# Side-chain replacements in a nanobody against Mediator subunit 31

The target is subunit 31 of the Mediator of RNA polymerase II transcription, from Archosauria, and the binder is a 121-residue nanobody. All structures and binding outcomes here come from computation, and none has been measured.

Target sequence: METDDTGNRLRFQLELEFVQCLANPNYLNFLAQRGYFKDKAFVNYLKYLLYWKEPEYAKYLKYPQCLHMLELLQYEHFRKELVNAQCAKFIDEQQILHWQHYSRKRMRLQQALAEQQQQNNTSVK

Starting nanobody: QVQLVESGGGLVQAGGSLRLSCAASGYTSSIFAMGWFRQAPGKEREGVAAMLAFVDFTLYADSVKGRFTISRDKGKNTVYLQMDSLKPEDTATYYCAARLLIGGKPEPIHWGQGTQVTVSS

Predicted complex (target, then binder):
């Protein structure tokens, strides 16, 4: 039972901002070079943030690819590879391709929904 | 159990500064976030500033941005609240708070006992 609405709101905003920063491969490289991924408590915190995958939290994300990065961060060899700047460049290229694909999928879904709505309107008649 | 001990409160004139300290002991490796909250008489407790324990990432209430700075001493498990340009409306009991993950699950917020800050006009 939690009656601390103010505390939960501040925590939610802090976590929301932080989890979305994980979508930035350069930020991941920065964290790796500073040694943050060697801190077991920080790694455990990253595991805790996986709750943002739940639909009721994921809907607030501007950069949902942060969830994919968060899943990869659960693997030690991925965390180790992030110190290499070439890994950040590779992730950038994959994210660009993912966004292009995702945008096209969203467009096709929206178009399909619009066609379904149009067919529903004609069937009413 | 984590224990939070605040210090640094007191009486100060408007425009002055105070620095609050919160020393954490116990399961400090399980603390993932620390923050400062305040409660004035007759008002609800409100968040003032918070930071992640293991990375330099902070958040502030709008009413204190630019005047208050949260920071930590990595070597001592201590978090600070530097309060500059204090106003009478900053008068409140200030509480240190911490969130822990134990067994991968968050626990309820742990609170300190509070320290009084009074800003006279």
């Amino acid at each position: 039972m939690e009656t601390d609405d103010t505390g939960n709101r501040l925590r939610f905003q802090l976590e929301l901002e932080f989890v979305q920063c994980l979508a930035n491969p350069n930020y991941l490289n920065f964290l790796a070079q500073r040694g943050y991924f060697k801190d077991k408590a920080f790694v455990n915190y990253l595991k805790y943030l996986l709750y943002w995958k739940e639909p009721e939290y994921a809907k607030y994300l501007k950069y949902p690819q942060c969830l994919h990065m968060l899943e990869l961060l659960q693997y030690e060899h991925f965390r180790k590879e992030l110190v290499n700047a070439q890994c950040a460049k590779f992730i950038d290229e994959q994210q660009i391709l993912h966004w292009q694909h995702y945008s096209r999928k969203r467009m096709r879904l929206q178009q399909a929904l619009a066609e379904q709505q149009q067919q529903n309107n004609t069937s009413v008649k | 159990q984590v224990q939070l001990v605040e210090s640094g409160g007191g009486l100060v004139q408007a425009g002055g500064s105070l620095r609050l300290s919160c020393a954490a002991s116990g399961y400090t490796s399980s603390i993932f976030a620390m923050g400062w909250f305040r409660q004035a008489p007759g008002k609800e407790r409100e968040g003032v500033a918070a930071m992640l324990a293991f990375v330099d990432f902070t958040l502030y209430a709008d009413s204190v941005k630019g005047r208050f700075t949260i920071s930590r001493d990595k070597g001592k498990n201590t978090v600070y609240l530097q309060m500059d340009s204090l106003k009478p409306e900053d008068t409140a009991t200030y509480y240190c708070a911490a969130r822990l993950l134990i067994g991968g699950k968050p626990e309820p917020i742990h609170w300190g006992q509070g320290t009084q800050v009074t800003v006279s006009s």

Numbering runs sequentially along each chain and follows no antibody scheme.

The starting design sits on a mostly helical face of the target. In CDR2, Leu52, Phe54, Val55 and Phe57 cover a hydrophobic patch that includes the target's Leu14, Phe18, Tyr36, Phe42 and Tyr45. The binder's Phe37, Ala50 and Leu59 gather around target Leu10, while its Phe32, Leu101 and Pro106 reach target Tyr48. In CDR3, Arg99 lies against target Arg11, and Ile109 against target Gly7.

Each variant is built on, and compared with, the template: the best design so far.

## 1. V55I, D56G, I109S

Together, V55I, D56G and I109S weaken predicted binding. In the template, Val55 nestles among the target's Phe18, Tyr36 and Phe42, Asp56 grazes Tyr36, and Ile109 rests on Gly7. The variant has no reliable pose, so its contacts are unknown. Isoleucine may crowd the aromatic pocket, or glycine may loosen CDR2, but the effects cannot be separated. The starting design remains the template.

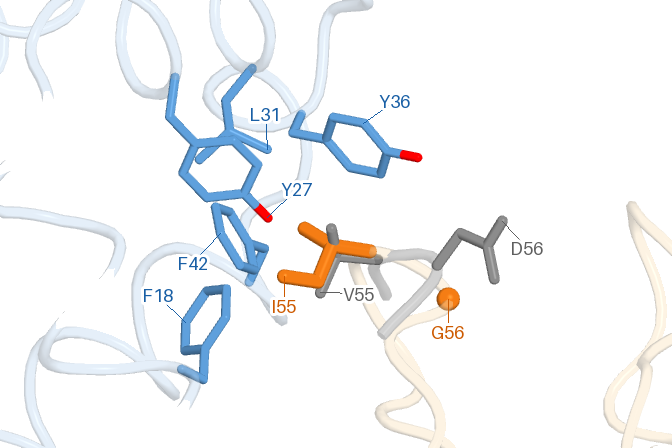
V55I and D56G laid onto the template's pose near target Phe18, Tyr36 and Phe42, with old side chains gray, new ones orange and target residues blue. The close-ups each come from a single predicted structure, whose polar contacts are dashed; the text follows the consensus of the predictions, so the two can differ.

## 2. S29A, L52K, F54L

The binder bearing S29A, L52K and F54L is predicted to stick to the target less well than the template. Ser29 only brushes target Ala41, but Leu52 contacts the target's Leu14, Phe18 and Tyr45, and Phe54 covers Ala41 and Phe42. No dependable pose emerges. Putting a charged lysine into hydrophobic surroundings is a plausible cost, as is losing the ring at 54. The template stays.

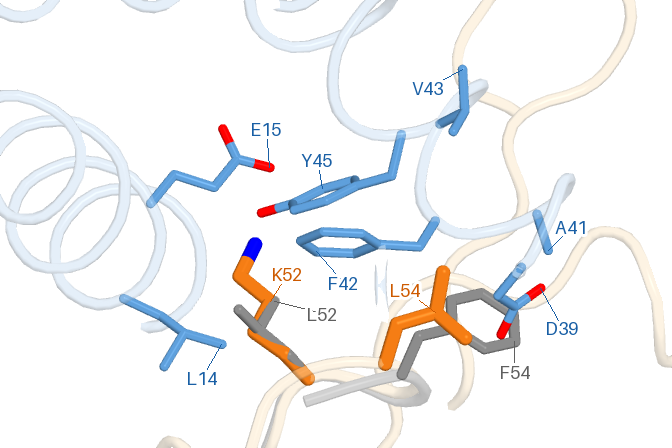
L52K and F54L laid onto the template's pose beside target Leu14, Ala41, Phe42 and Tyr45.

## 3. F32L, L52M, V55L

Relative to the template, F32L, L52M and V55L weaken the modelled association. Phe32 ordinarily lies against the target's Tyr45 and Tyr48, while Leu52 and Val55 share Phe18. The variant's placement is too uncertain to give new contacts. All three replacements are hydrophobic, which suggests that shape matters here as well as oiliness. None is kept.

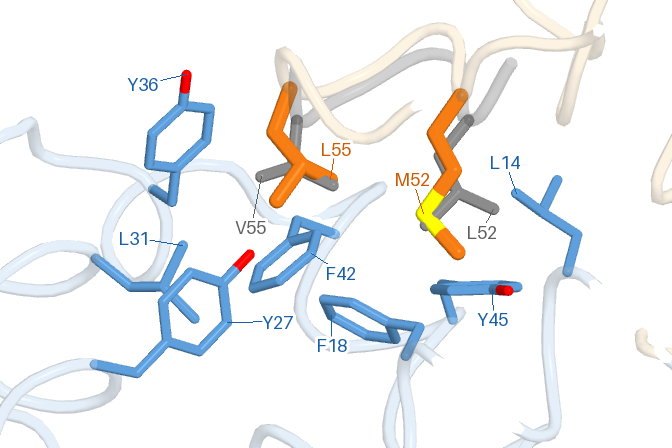
V55L and L52M with target Leu14, Phe18, Tyr36, Phe42 and Tyr45.

## 4. V55F, L59D

The bottom line on V55F with L59D is poorer predicted binding. Phenylalanine is much bulkier than the valine that fits between the target's Phe18, Tyr36 and Phe42. Aspartate brings a charge to where Leu59 meets the target's Leu10, Gln13 and Leu14. Either could be disruptive, and without a trustworthy pose the cause stays open. The template is unchanged.

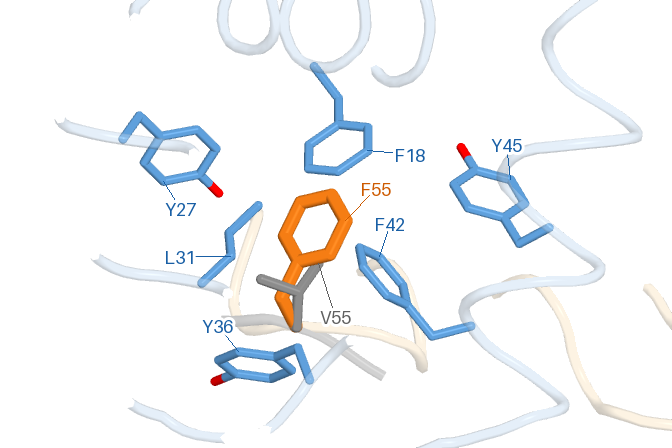
V55F laid onto the template's pose among target Phe18, Leu31, Tyr36 and Phe42.

## 5. R99Q, P108Y, I109S

As for the variant with R99Q, P108Y and I109S, it is predicted to bind far better. Arg99 holds a positive charge next to target Arg11, whereas Gln99 keeps that contact without the charge. Tyr108 skims the target's Met1 and Thr3, where proline has no lasting contact. Ser109 trades isoleucine's packing on Gly7 for a light touch on Asp4 and Gly7. The binder's Phe32 also gains a contact with Arg11.

Relief of charge repulsion is one possible contribution, but no replacement is tested alone. All three enter the template.

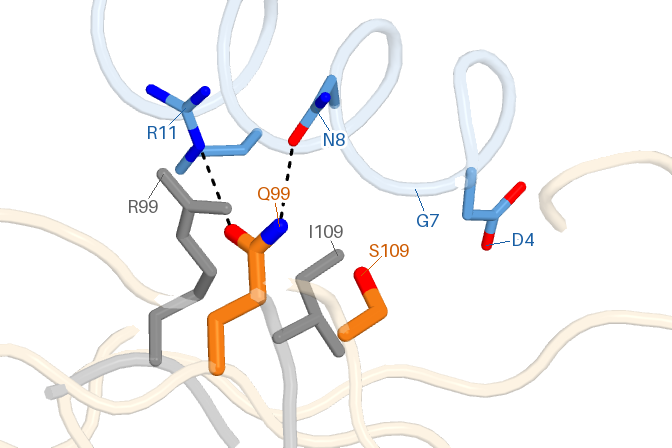
R99Q and I109S near target Asp4, Gly7, Asn8 and Arg11.

## 6. F57T, Y108F, S109D

Combining F57T, Y108F and S109D greatly weakens predicted binding, and the variant cannot be placed with confidence. In the template, Phe57 spans the target's Leu14, Glu17, Phe18 and Cys21, a surface that threonine is probably too small to cover. The other two positions make only light contacts, although Asp109 could bring a like charge near target Asp4. The template holds.

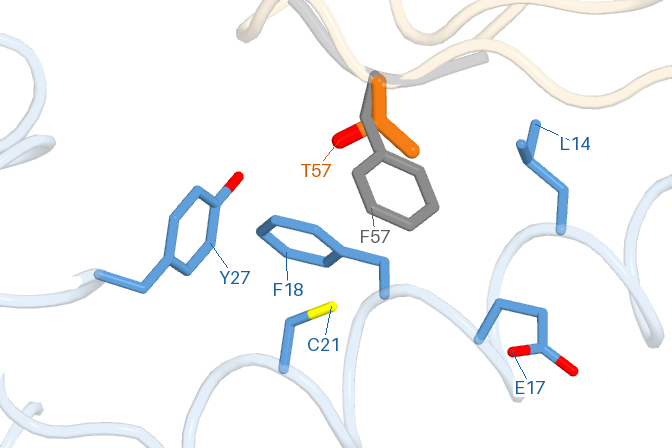
F57T laid onto the template's pose against target Leu14, Glu17, Phe18 and Cys21.

## 7. A33G, Q99E, Y108P

The binder bearing A33G, Q99E and Y108P is expected to stick far less well than the template. Glu99 forms a salt bridge with target Arg11, while Gly33 loses alanine's faint contact with target Leu14 and Pro108 loses tyrosine's with Met1 and Thr3. These small losses do not readily explain so large a drop. An added salt bridge evidently does not guarantee a better design, and the variant is dropped.

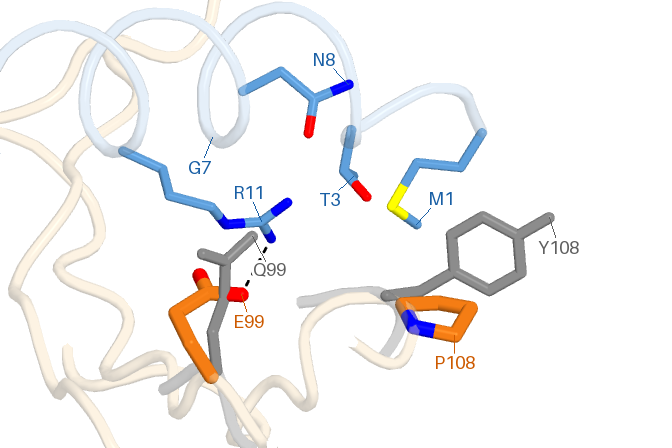
Q99E and Y108P with target Met1, Thr3 and Arg11.

## 8. D56G, Q99R, E107T

Relative to the template, D56G, Q99R and E107T leave the modelled association about the same. Gly56 gives up the glancing contact with target Tyr36, and position 107 has no steady partner before or after. Arg99 again lies close to the like charge of target Arg11, but also hydrogen-bonds to Asn8. Arginine is thus tolerated in this setting, which cautions against crediting variant 5 to charge removal alone. The template keeps Gln99.

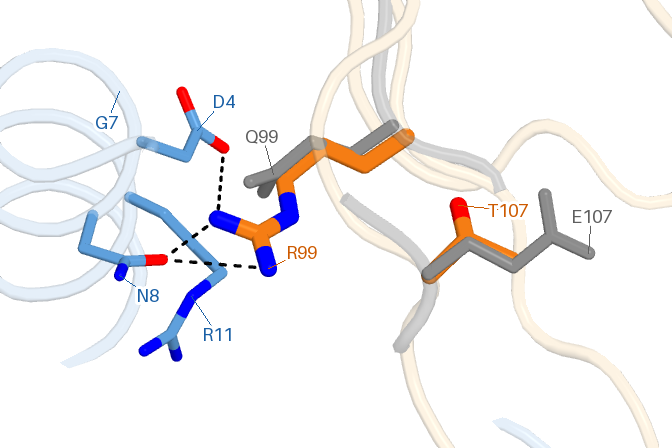
Q99R and E107T with target Asp4, Asn8 and Arg11.

## 9. P106W

The bottom line on P106W is essentially unaffected binding in the prediction. Pro106 rests on target Tyr48, and tryptophan keeps that contact while extending to Arg11. The site seems to have room for a large ring, but the extra contact brings no clear return. Proline stays.

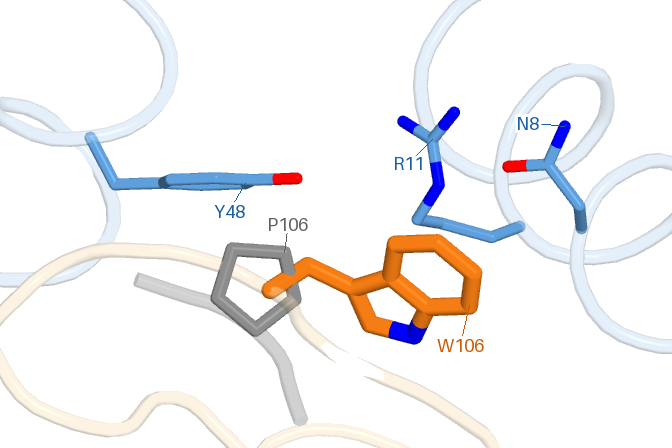
P106W beside target Asn8, Arg11 and Tyr48.

## 10. F54W, F57R, L101R

As for the variant with F54W, F57R and L101R, it is predicted to bind far worse, with no settled pose. In the template, Phe54 covers the target's Ala41, Phe42 and Tyr45, Phe57 lies across Leu14 and Phe18, and Leu101 meets Tyr48. Arg57 might in principle pair with target Glu17, but two new charges and a larger ring probably suit these nonpolar contacts poorly. Nothing carries forward.

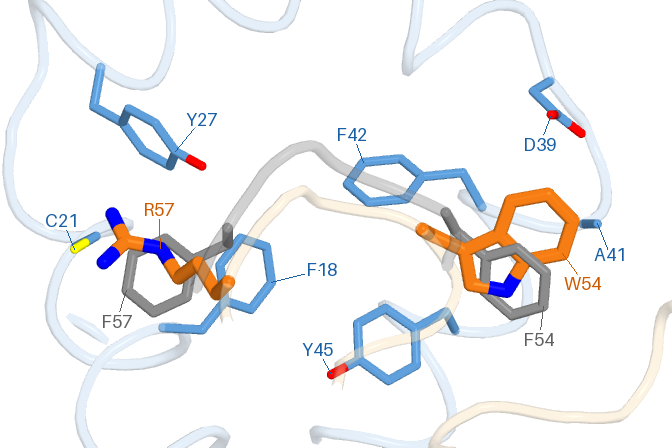
F57R and F54W with target Phe18, Cys21, Ala41, Phe42 and Tyr45.

## 11. D56G

On its own, D56G weakens predicted binding. The light contact with target Tyr36 disappears and the pose shifts. The binder's Phe32 leaves target Arg11 and its Val55 leaves Phe18, although its Arg45 gains a backbone hydrogen bond to Thr6.

Asp56 may help hold CDR2 in shape. Since variant 8 carries the same glycine without a net loss, the cost appears to depend on other residues. The template retains Asp56.

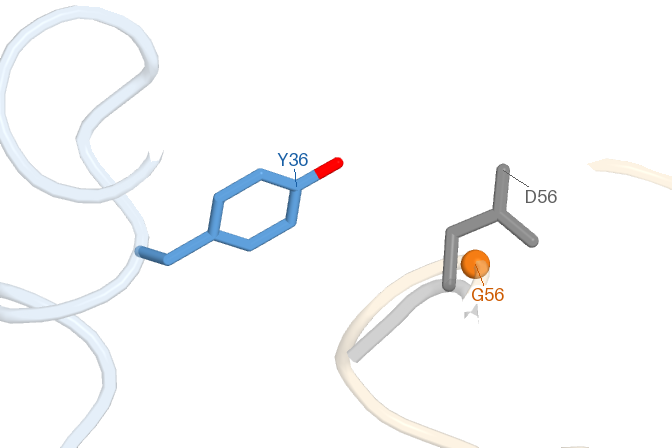
D56G next to target Tyr36.

## 12. A33L

The binder bearing A33L is predicted to stick to the target better than the template. Ala33, in CDR1, scarcely reaches target Leu14, while the longer leucine lies against Arg11. Arginine has a hydrocarbon stem beneath its charged tip, and leucine probably fills spare room alongside it. This gain belongs to a single replacement, and Leu33 joins the template.

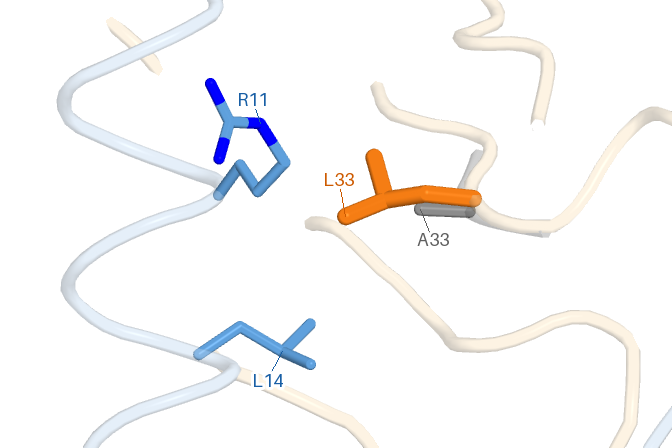
A33L beside target Arg11 and Leu14.

## 13. D56Y, F57P

Relative to the template, D56Y and F57P sharply weaken the modelled association, and no credible pose is found. Tyrosine adds bulk where Asp56 just reaches target Tyr36. Proline removes the ring that covers the target's Leu14, Glu17, Phe18 and Cys21, and it also constrains the backbone. Losing Phe57 is a likely cause, though it is not isolated. The template stands.

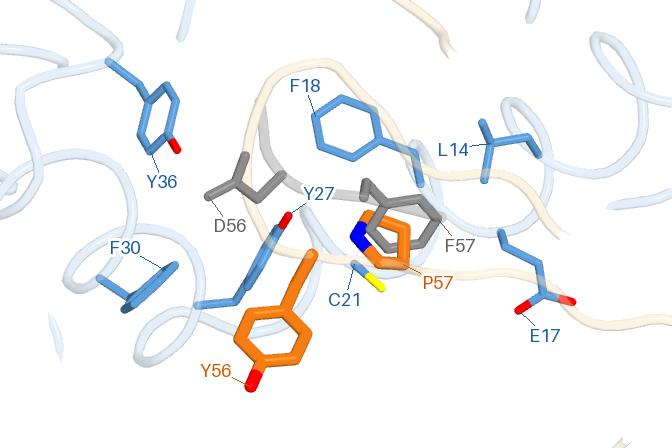
F57P and D56Y with target Leu14, Glu17, Phe18, Cys21 and Tyr36.

## 14. F32Y, L52Y, D56N

The bottom line on F32Y, L52Y and D56N is much poorer predicted binding. Tyr32 keeps phenylalanine's contacts with the target's Arg11 and Tyr45, and Asn56 still grazes Tyr36. Tyr52 retains leucine's partners, Leu14, Phe18 and Tyr45, and adds a hydrogen bond to Tyr45. Nearby, the binder's Phe54 loses target Ala41.

The contacts hardly account for the size of the loss, though a bulkier residue at 52 may strain the fit. The replacements are discarded.

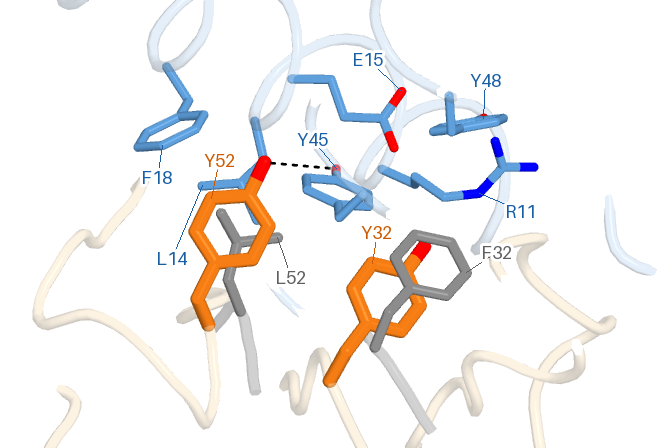
L52Y and F32Y among target Arg11, Leu14, Phe18 and Tyr45.

## 15. L52V, L59V

As for the variant with L52V and L59V, it is predicted to bind worse. Val52 meets the same target residues as leucine, and Val59 adds Leu10 to the existing Gln13 and Leu14. Elsewhere, the binder's Gln99 loses a hydrogen bond to target Asn8. The shorter side chains may reach their partners while filling the space less snugly. Both leucines stay.

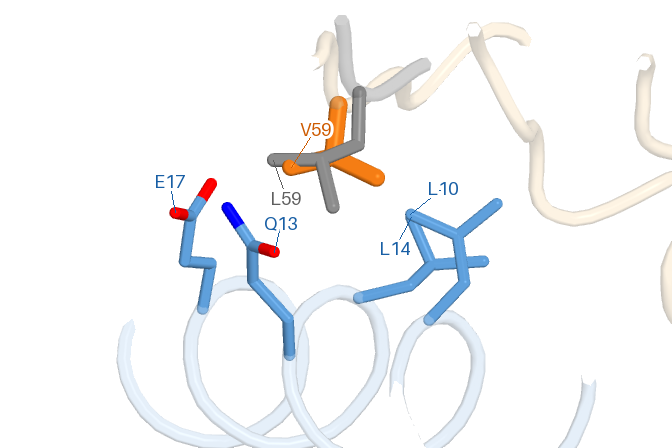
L59V against target Leu10, Gln13, Leu14 and Glu17.

## 16. A53L, L100M

Together, A53L and L100M improve predicted binding. Neither position touches the target consistently, before or after. The changes appear in their neighbours: Val55 gains target Leu31, and Leu101 lets go of Tyr48. A subtle adjustment of CDR2 and CDR3 may be responsible, but neither replacement can be credited alone. Both enter the template.

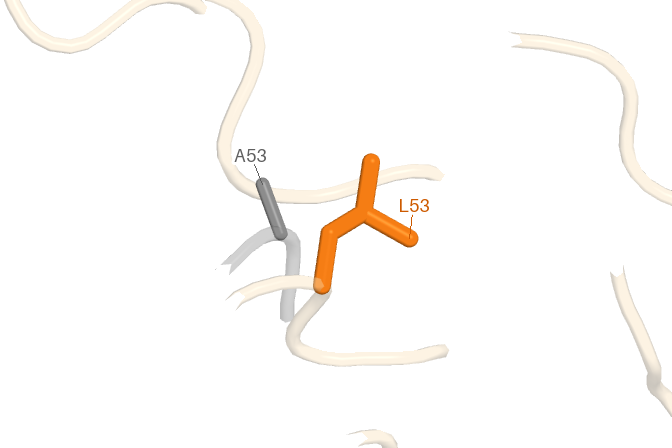
A53L, with no target residue close enough to be drawn.

## 17. L59Q

The binder bearing L59Q is predicted to stick less well than the template. Glutamine keeps leucine's contacts with the target's Gln13 and Leu14 and adds Leu10, but the pose moves. The binder's Phe32, Leu33 and Phe37 lose target Arg11, Leu14 and Thr6, respectively, while Leu101 gains Asn44 and Tyr48. A polar amide probably sits less comfortably against the target's leucines. Leu59 is retained.

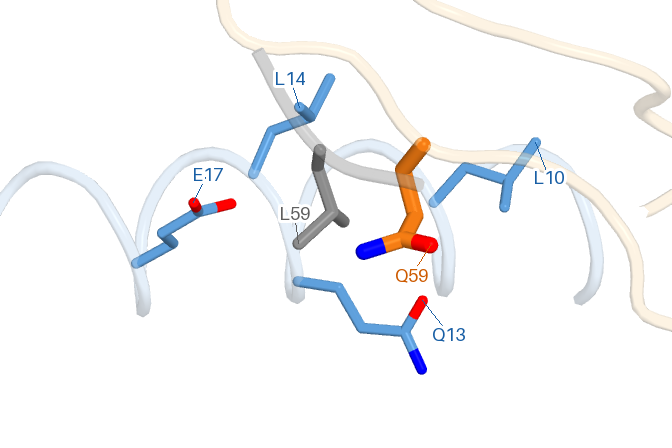
L59Q against target Leu10, Gln13, Leu14 and Glu17.

## The resulting design

The best design overall is variant 16, which carries A33L, A53L, R99Q, L100M, P108Y and I109S. It is predicted to bind far better than the starting nanobody, and its modelled interface is confident.

Final nanobody: QVQLVESGGGLVQAGGSLRLSCAASGYTSSIFLMGWFRQAPGKEREGVAAMLLFVDFTLYADSVKGRFTISRDKGKNTVYLQMDSLKPEDTATYYCAAQMLIGGKPEYSHWGQGTQVTVSS

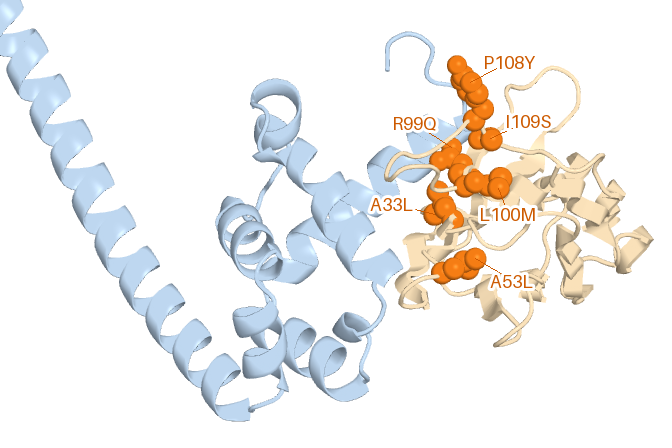
The whole final complex, with the target pale blue, the binder pale orange and the side chains that differ from the start as orange spheres.

## What this target wants from a binder

The predictions favor a closely fitted hydrophobic CDR2. That means leucine at 52 against the target's Leu14, Phe18 and Tyr45, and a compact valine at 55 among Phe18, Leu31, Tyr36 and Phe42. Phenylalanine at 54 covers the target's Ala41, Phe42 and Tyr45, and another at 57 spans Leu14 to Cys21. Leucine at 59 lies on Gln13 and Leu14, while the binder's Phe37 and Ala50, never varied, cover Leu10.

Around target Arg11, the predictions favor nonpolar packing from the binder's Phe32, Leu33 and Pro106, with a neutral Gln99 that hydrogen-bonds to Asn8 and Arg11. Leu33 is the only gain isolated to one replacement. Gln99, Tyr108 and Ser109 are supported as a group, and Leu53 and Met100 as a pair.

The predictions argue against glutamine at 59 and, on its own, glycine at 56. They also disfavor adding charge or changing side-chain shape at 52, 54, 55 and 57, although that evidence comes from combined replacements. An extra salt bridge, hydrogen bond or ring contact is not enough by itself to raise predicted binding, and the fit of the hydrophobic patch appears to count for more.